# A nanobody against a Priestia helix-turn-helix protein

The surface covered by this nanobody lay on a helix-turn-helix domain-containing protein from Priestia and was formed by two segments far apart in sequence. One was a short glycine-tyrosine-threonine loop with its flanking helices, and the other was a lysine-bearing helix end with the loop that followed it. Together they presented exposed backbone, nonpolar side chains and charges of both signs.

Target sequence: MFTKPRSKFGRFIDKNGYTQKEISDISKLGKNTVTRLCSDQHYRPRGDTLKKIIILLKKIDKSYKADDFFDI

Starting nanobody sequence: ELQLVESGGGLVQAGGSLTVSCAASQWNISVATTGWSRQAPGKERELVAYITISGSTNYEDTVKGRFTISRDNAKNTLYLQMNSLKPEDTAMYYCARARDRSLSDFYWGQGTQVTVSG

Predicted structure:
């Protein structure tokens, strides 16, 4: 059995029990973007994608910040 | 920090109705499975109702048809409407946020007491 690469964001989502579909639905990010956020630890979201991530994180816990997960 | 604050408990006669509320702060109630547990003196805490992220509801058998869970996303508040109350419904009622999909680990509020007299 092999495991997929997981970013910090991907590990956070897994730890909190979210599916990638749930994240896509809550954040309004596309399916492919969510997959990349969860598996590419070097991805630096910007623009509208970053805005949606910040909104998502604040819905989950207001103390979370995007730079907790991404090098931005 | 994440908070869940219950209110609306009280003393009610058997056959009566009561609504308990849970105000969430520092998080949005729509992003997690949330629910109500209860604990009577000398008994284990039991999950009596929950509502999933998608809005699906689930009820413990002894409360089905009498209790209704709902949420108001604009007020960030979870509700439990309790009808046809029985003395055996007497318990401390706790608002809960599931930590994951297993429904075995939760963030809890402080509880609100519901007492049903015969």
């Amino acid at each position: 059995m092999f495991t997929k690469p997981r970013s910090k964001f991907g590990r956070f989502i897994d730890k909190n029990g979210y599916t990638q579909k749930e994240i896509s639905d809550i954040s309004k990010l596309g399916k492919n973007t969510v997959t990349r956020l969860c598996s590419d630890q070097h991805y630096r979201p910007r623009g509208d994608t970053l805005k949606k991530i910040i909104i998502l994180l604040k819905k989950i816990d207001k103390s979370y910040k995007a730079d907790d997960f991404f090098d931005i | 920090e994440l908070q869940l604050v219950e209110s609306g408990g009280g003393l009610v006669q058997a056959g009566g109705s009561l609504t308990v509320s849970c105000a969430a702060s520092q998080w949005n109630i729509s992003v997690a499975t949330t629910g109500w547990s209860r604990q009577a003196p000398g008994k284990e805490r039991e999950l009596v109702a929950y509502i999933t992220i998608s809005g699906s509801t689930n009820y413990e058998d002894t409360v089905k048809g009498r209790f209704t869970i709902s949420r108001d996303n604009a007020k960030n508040t979870l509700y439990l409407q309790m009808n046809s109350l029985k003395p055996e419904d007497t318990a401390m009622y706790y608002c809960a946020r599931a930590r994951d999909r297993s429904l075995s680990d939760f963030y809890w509020g402080q509880g609100t007491q519901v007492t049903v007299s015969g």

All structures here were computed, so every effect on binding is a prediction rather than a measurement. Residues are numbered sequentially along each chain, without an antibody numbering scheme.

In the starting model, Q26, N28 and V31 of the binder's CDR1 used their backbones to hydrogen-bond with target K62, K59 and Y18, respectively. I53 of CDR2 lay against target Y18, and framework residue L2 against target D61. From CDR3, R97 reached target I60, while R101 met target G17 and E22.

## Round 1: N28T

The CDR1 mutation N28T was expected to enhance affinity over the starting design, and the variant became the current lead. Like asparagine, threonine rested against target K59 and shared a backbone-to-backbone hydrogen bond with it. Elsewhere, binder R101 gained a hydrogen bond to the backbone of target G17. Threonine may have steadied the loop, although the unchanged local contacts left the cause uncertain.

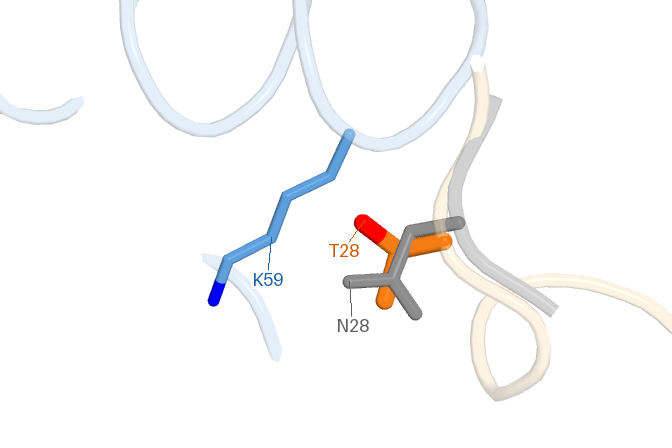
N28T is shown beside target K59, with the old side chain in gray, the new one in orange and the target in blue. In every panel, a dashed line is a polar contact in that particular model; the text follows the consensus of the predictions, so the two can differ.

## Round 2: A32V

Enhanced affinity was also predicted for A32V in CDR1, which joined T28 in the current lead. Alanine had made no consistent contact with the target, whereas valine grazed target Y18. Its extra methyl groups may have covered a little of the aromatic ring or supported the binder's own loop, since so light a contact was hardly a full explanation.

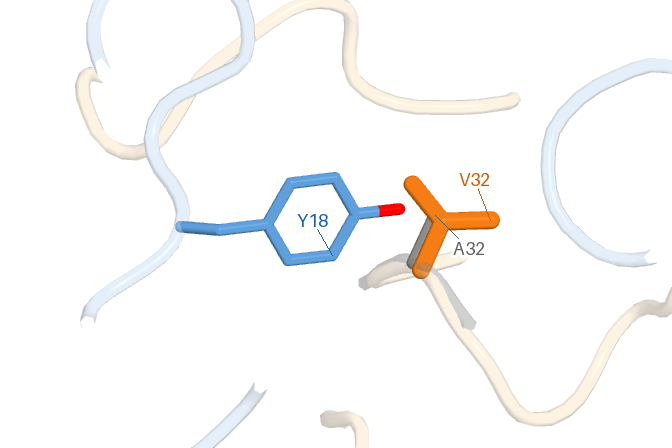
Binder mutation A32V is shown with target Y18.

## Round 3: R97K

R97K, in CDR3, was expected to reduce affinity sharply, and the current lead kept its arginine. Lysine preserved the hydrogen bond to the backbone of target I60 and added a salt bridge with target D61. That aspartate also gained a hydrogen bond from binder Q3 but lost its packing against binder L2.

Positive charge alone was evidently insufficient. Arginine's flat guanidinium group may have suited the exposed backbone better than lysine's compact ammonium group, and the new polar contacts may not have repaid the cost of shedding water.

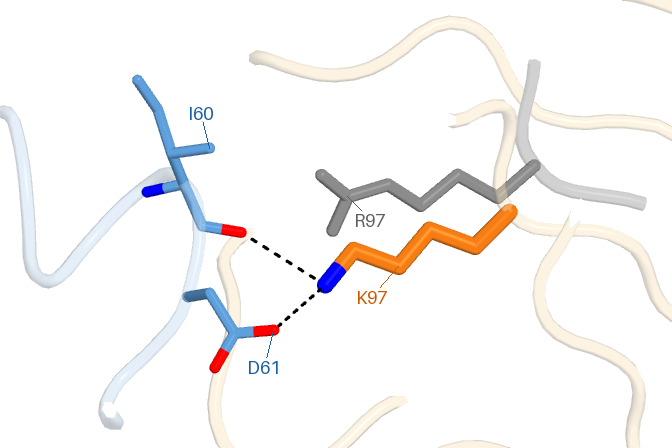
Target I60 and D61 are drawn beside binder mutation R97K.

## Round 4: R101L

A large reduction in affinity was predicted for the CDR3 mutation R101L, which was set aside. Arginine had lain against target G17, hydrogen-bonded to its backbone and formed a salt bridge with target E22. The leucine variant could not be placed reliably on the target. A hydrocarbon side chain can supply neither polar interaction, which probably accounted for the result.

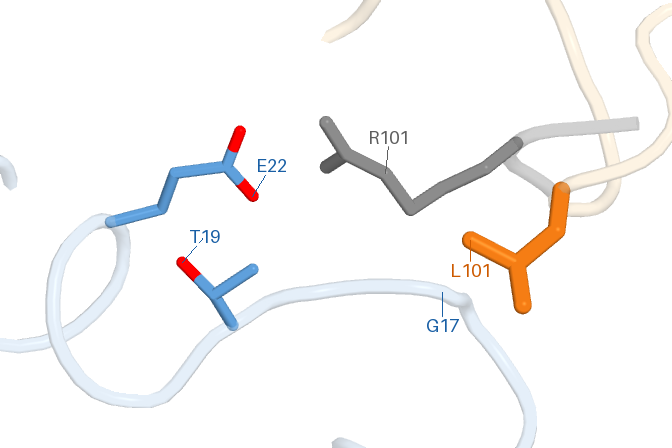
The R101L variant is laid onto the earlier design's pose, near target G17, T19 and E22.

## Round 5: R101T

At the same position, R101T was expected to reduce affinity, leaving the current lead unchanged. Threonine still sat against target G17, but the hydrogen bond to that residue and the salt bridge with target E22 were gone. A short, neutral side chain apparently could not replace the reach and charge of arginine, even with a hydroxyl group.

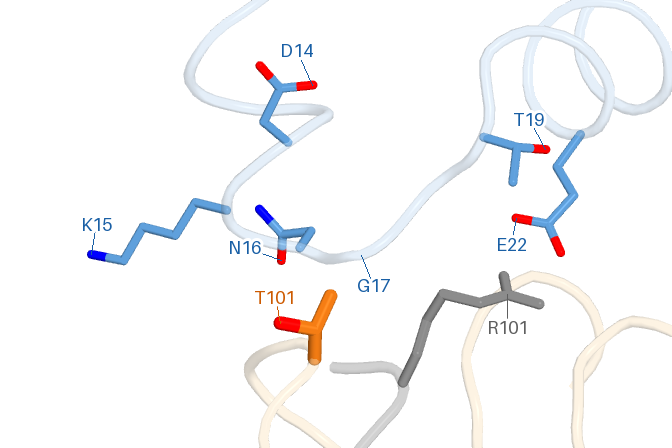
Binder mutation R101T appears with target D14, K15, N16, G17, T19 and E22.

## Round 6: I53Y

With I53Y in CDR2, predicted affinity was greatly reduced, so isoleucine stayed. It had rested on target Y18, whereas tyrosine lay against target E22, D25 and I26 and hydrogen-bonded to D25. The larger side chain thus exchanged a contact on the target's loop for others along the adjacent helix. This suggested that a compact nonpolar fit against Y18 was worth more than a wider spread of contacts.

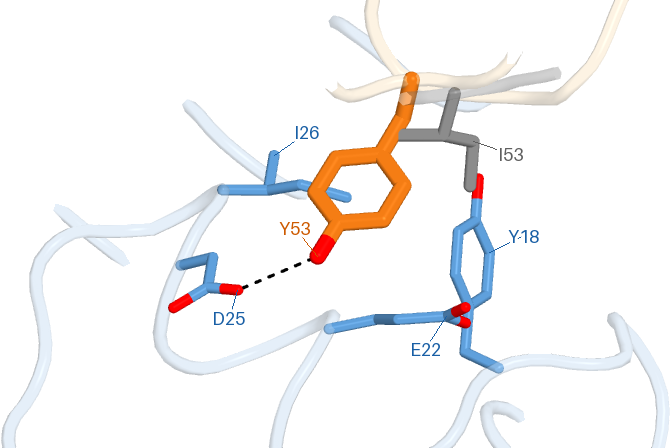
Target Y18, E22, D25 and I26 are shown around binder mutation I53Y.

## Round 7: R99Y

The CDR3 mutation R99Y was expected to reduce affinity and was not carried forward. Arginine had only skimmed target K15 and N16, and tyrosine did the same while also brushing target Y64. These marginal contacts did not explain the loss, which may have arisen from a change in the charge or shape of CDR3.

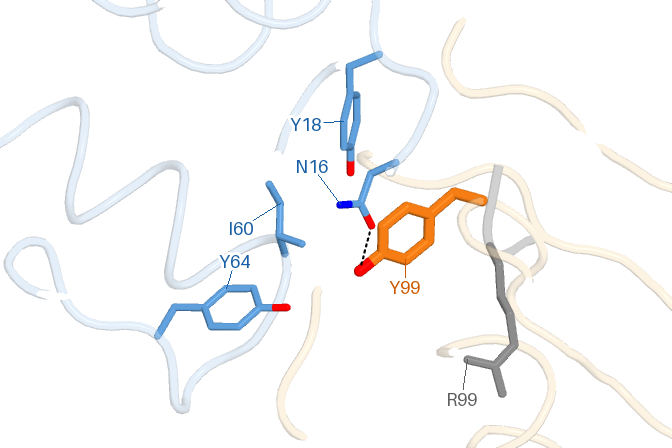
Binder mutation R99Y is drawn with target N16, Y18, I60 and Y64.

## Round 8: V31I

Lengthening a CDR1 side chain through V31I reduced the predicted affinity, and the current lead retained valine. Both residues nestled against target I26, K59 and I60, and both made a hydrogen bond from their backbone to target Y18. This position spanned the two segments of the site. Valine may already have filled the nonpolar space between them, so that an added carbon brought crowding without a new partner.

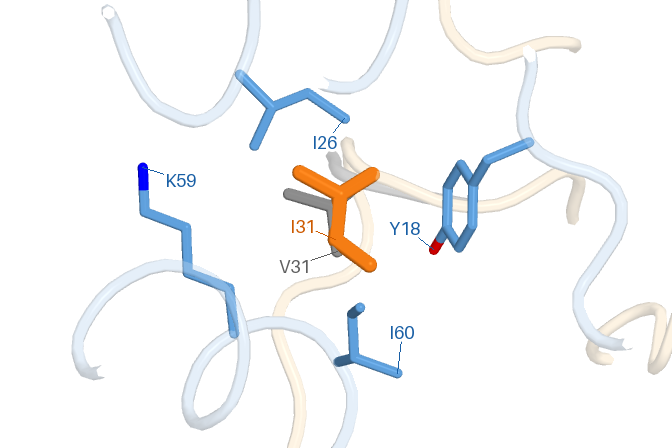
Binder mutation V31I is shown among target Y18, I26, K59 and I60.

## Round 9: W27Y

Reduced affinity was expected from W27Y in CDR1, and the mutation was dropped. Tryptophan had made glancing contact with target K58, K59 and I60, while tyrosine made similarly faint contact with K59, I60 and D61. That shift explained little. The larger indole ring may have helped to shape CDR1, where the residues on either side bonded to the target's backbone.

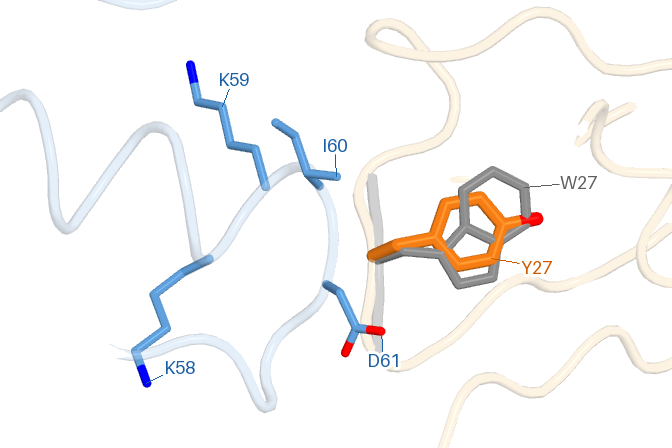
Target K58, K59, I60 and D61 accompany binder mutation W27Y.

## Round 10: R101F

R101F placed an aromatic ring in CDR3 and was expected to reduce affinity severely, so the current lead stood. Modeling gave no dependable arrangement for the complex. A phenyl ring can in principle lie over a glycine, but it could not have reproduced arginine's hydrogen bond to target G17 or its charge pairing with target E22, a likely reason for the loss.

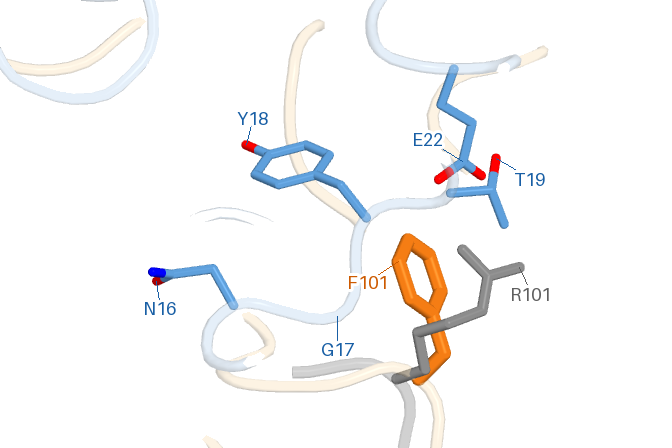
Binder mutation R101F is shown with target N16, G17, Y18, T19 and E22.

## Round 11: R97W

Predicted affinity fell steeply with R97W in CDR3, and the variant was discarded. Arginine had donated a hydrogen bond to the backbone of target I60, but with tryptophan the binding geometry was too uncertain to assign contacts. Although indole also has a donor, its rigid bulk may have kept it from reaching the same place.

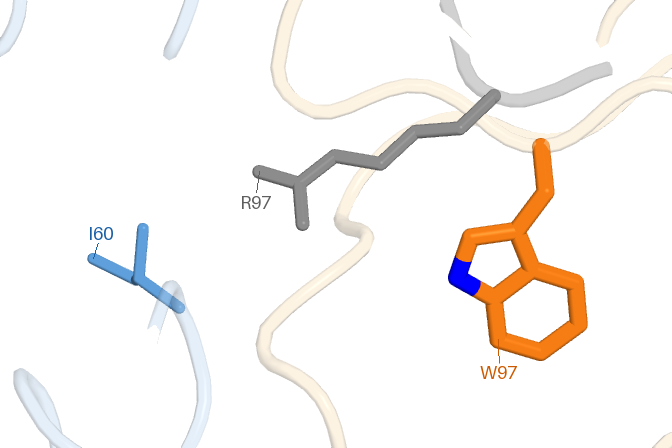
Binder mutation R97W is drawn next to target I60.

## Round 12: R101D

The CDR3 charge reversal R101D was expected to reduce affinity greatly and was not adopted. No trustworthy binding mode emerged. Aspartate lacks the side-chain donors that arginine offered to target G17, and in the earlier geometry it would have put a negative charge near target E22. An attraction may therefore have become a repulsion.

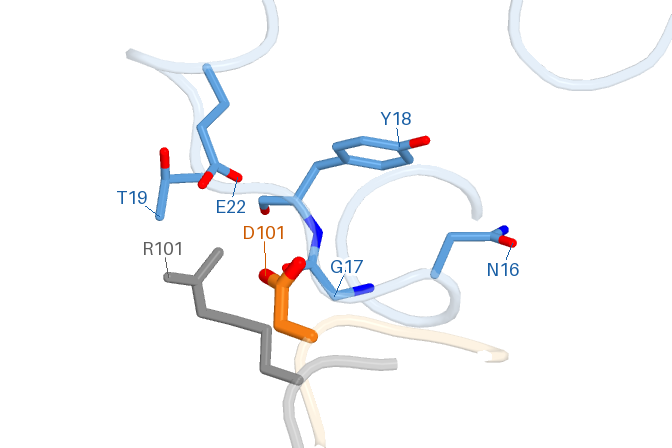
The R101D variant is superimposed on the earlier design's pose, with target N16, G17, Y18, T19 and E22.

## Round 13: T28V

For T28V in CDR1, the prediction was a large reduction in affinity, and threonine remained. Valine kept both the backbone hydrogen bond and the packing with target K59, so the contacts did not account for the difference. The two side chains have nearly the same shape, but valine carries a methyl group in place of the hydroxyl. That hydroxyl may have interacted with water or with the binder's own loop, and branching alone seemed unlikely to explain threonine's advantage over asparagine.

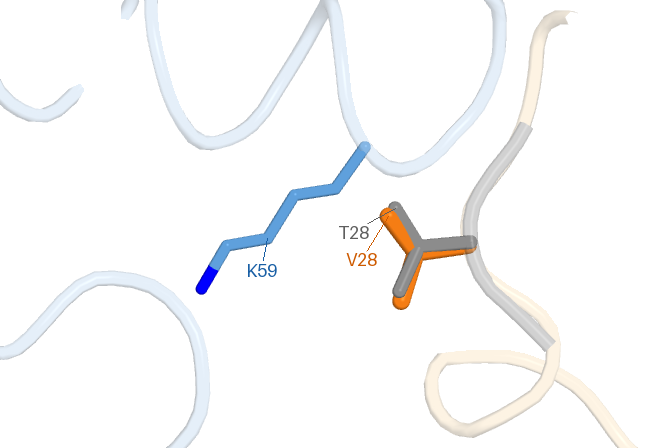
Target K59 is shown beside binder mutation T28V.

## Round 14: W27V

W27V removed the aromatic ring from CDR1 and was expected to reduce affinity strongly, so the current lead kept tryptophan. Although that residue had only brushed target K58, K59 and I60, the valine variant had no well-defined position on the target. The loss exceeded that with tyrosine, consistent with a broad ring supporting the loop's conformation.

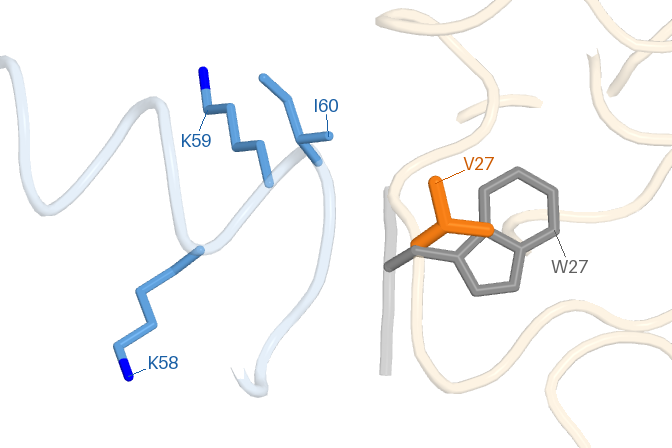
Binder mutation W27V appears with target K58, K59 and I60.

## Round 15: W27Q

A polar replacement at that position, W27Q, also greatly reduced the predicted affinity and was left behind. The modeled complex was too uncertain to show whether tryptophan's light contacts with target K58 through I60 had been replaced. Glutamine can donate a hydrogen bond, as indole can, so the missing property was more plausibly size or aromatic surface.

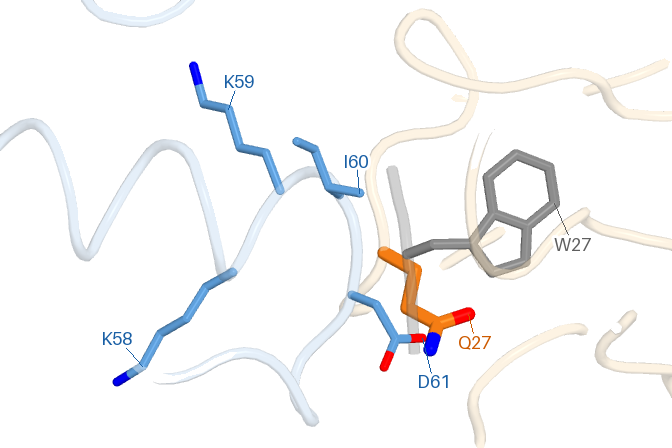
Binder mutation W27Q is drawn alongside target K58, K59, I60 and D61.

## Round 16: D100N

The CDR3 mutation D100N was expected to enhance affinity, and it entered the current lead alongside T28 and V32. Aspartate had lightly touched target K15, N16 and G17, whereas asparagine made no persistent contact, so no new interaction explained the gain. Removing the charge may have eased the approach to the target's backbone carbonyls, or left neighboring binder R101 freer to engage target E22.

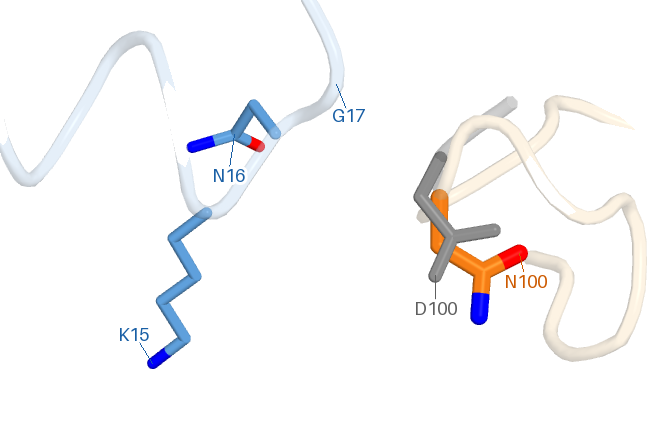
Target K15, N16 and G17 are shown with binder mutation D100N.

## Round 17: R97F

Relative to the new lead, R97F in CDR3 was expected to reduce affinity sharply, and it was not kept. The variant could not be positioned with any certainty. Phenylalanine has no side-chain donor for the backbone of target I60. Together with the lysine and tryptophan results, this suggested a need for arginine's particular combination of length and hydrogen-bonding geometry.

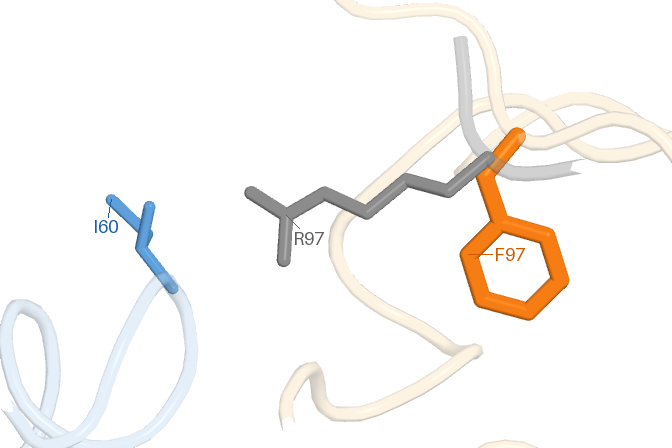
Binder mutation R97F is shown near target I60.

## The final design and what the target favored

The best design overall was the lead from round 16, which carried N28T, A32V and D100N. Together these mutations were expected to enhance affinity greatly over the start, and the interface was modeled with confidence.

Final nanobody sequence: ELQLVESGGGLVQAGGSLTVSCAASQWTISVVTTGWSRQAPGKERELVAYITISGSTNYEDTVKGRFTISRDNAKNTLYLQMNSLKPEDTAMYYCARARNRSLSDFYWGQGTQVTVSG

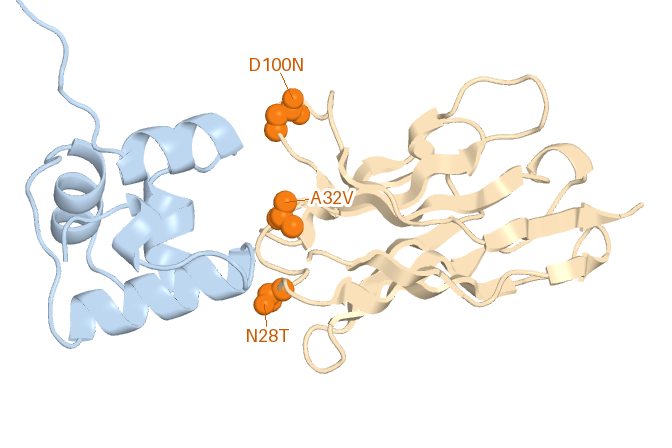
The whole final complex is shown with the target in pale blue, the binder in pale orange and the side chains that differ from the start as orange spheres.

The predictions favored a binder that recognized the target's exposed backbone around a small nonpolar patch. In CDR3 this meant arginine at 97, bonding to target I60, and arginine at 101, engaging target G17 and E22. In CDR1, binder Q26 and T28 paired backbone to backbone with target K62 and K59, and small, polar threonine was preferred at 28. Compact aliphatic side chains suited the patch, with binder V31 against target I26, K59 and I60, and binder I53 against target Y18 and, in the final model, E22.

At the binder's margins, the predictions favored tryptophan at 27, valine at 32, arginine at 99 and neutral asparagine at 100, despite little or no direct contact. They disfavored every tested replacement of R97 or R101, added bulk at 31 or 53, smaller residues at 27 and loss of the hydroxyl at 28. Additional contacts were no assurance of higher predicted affinity when they came at the expense of an existing fit.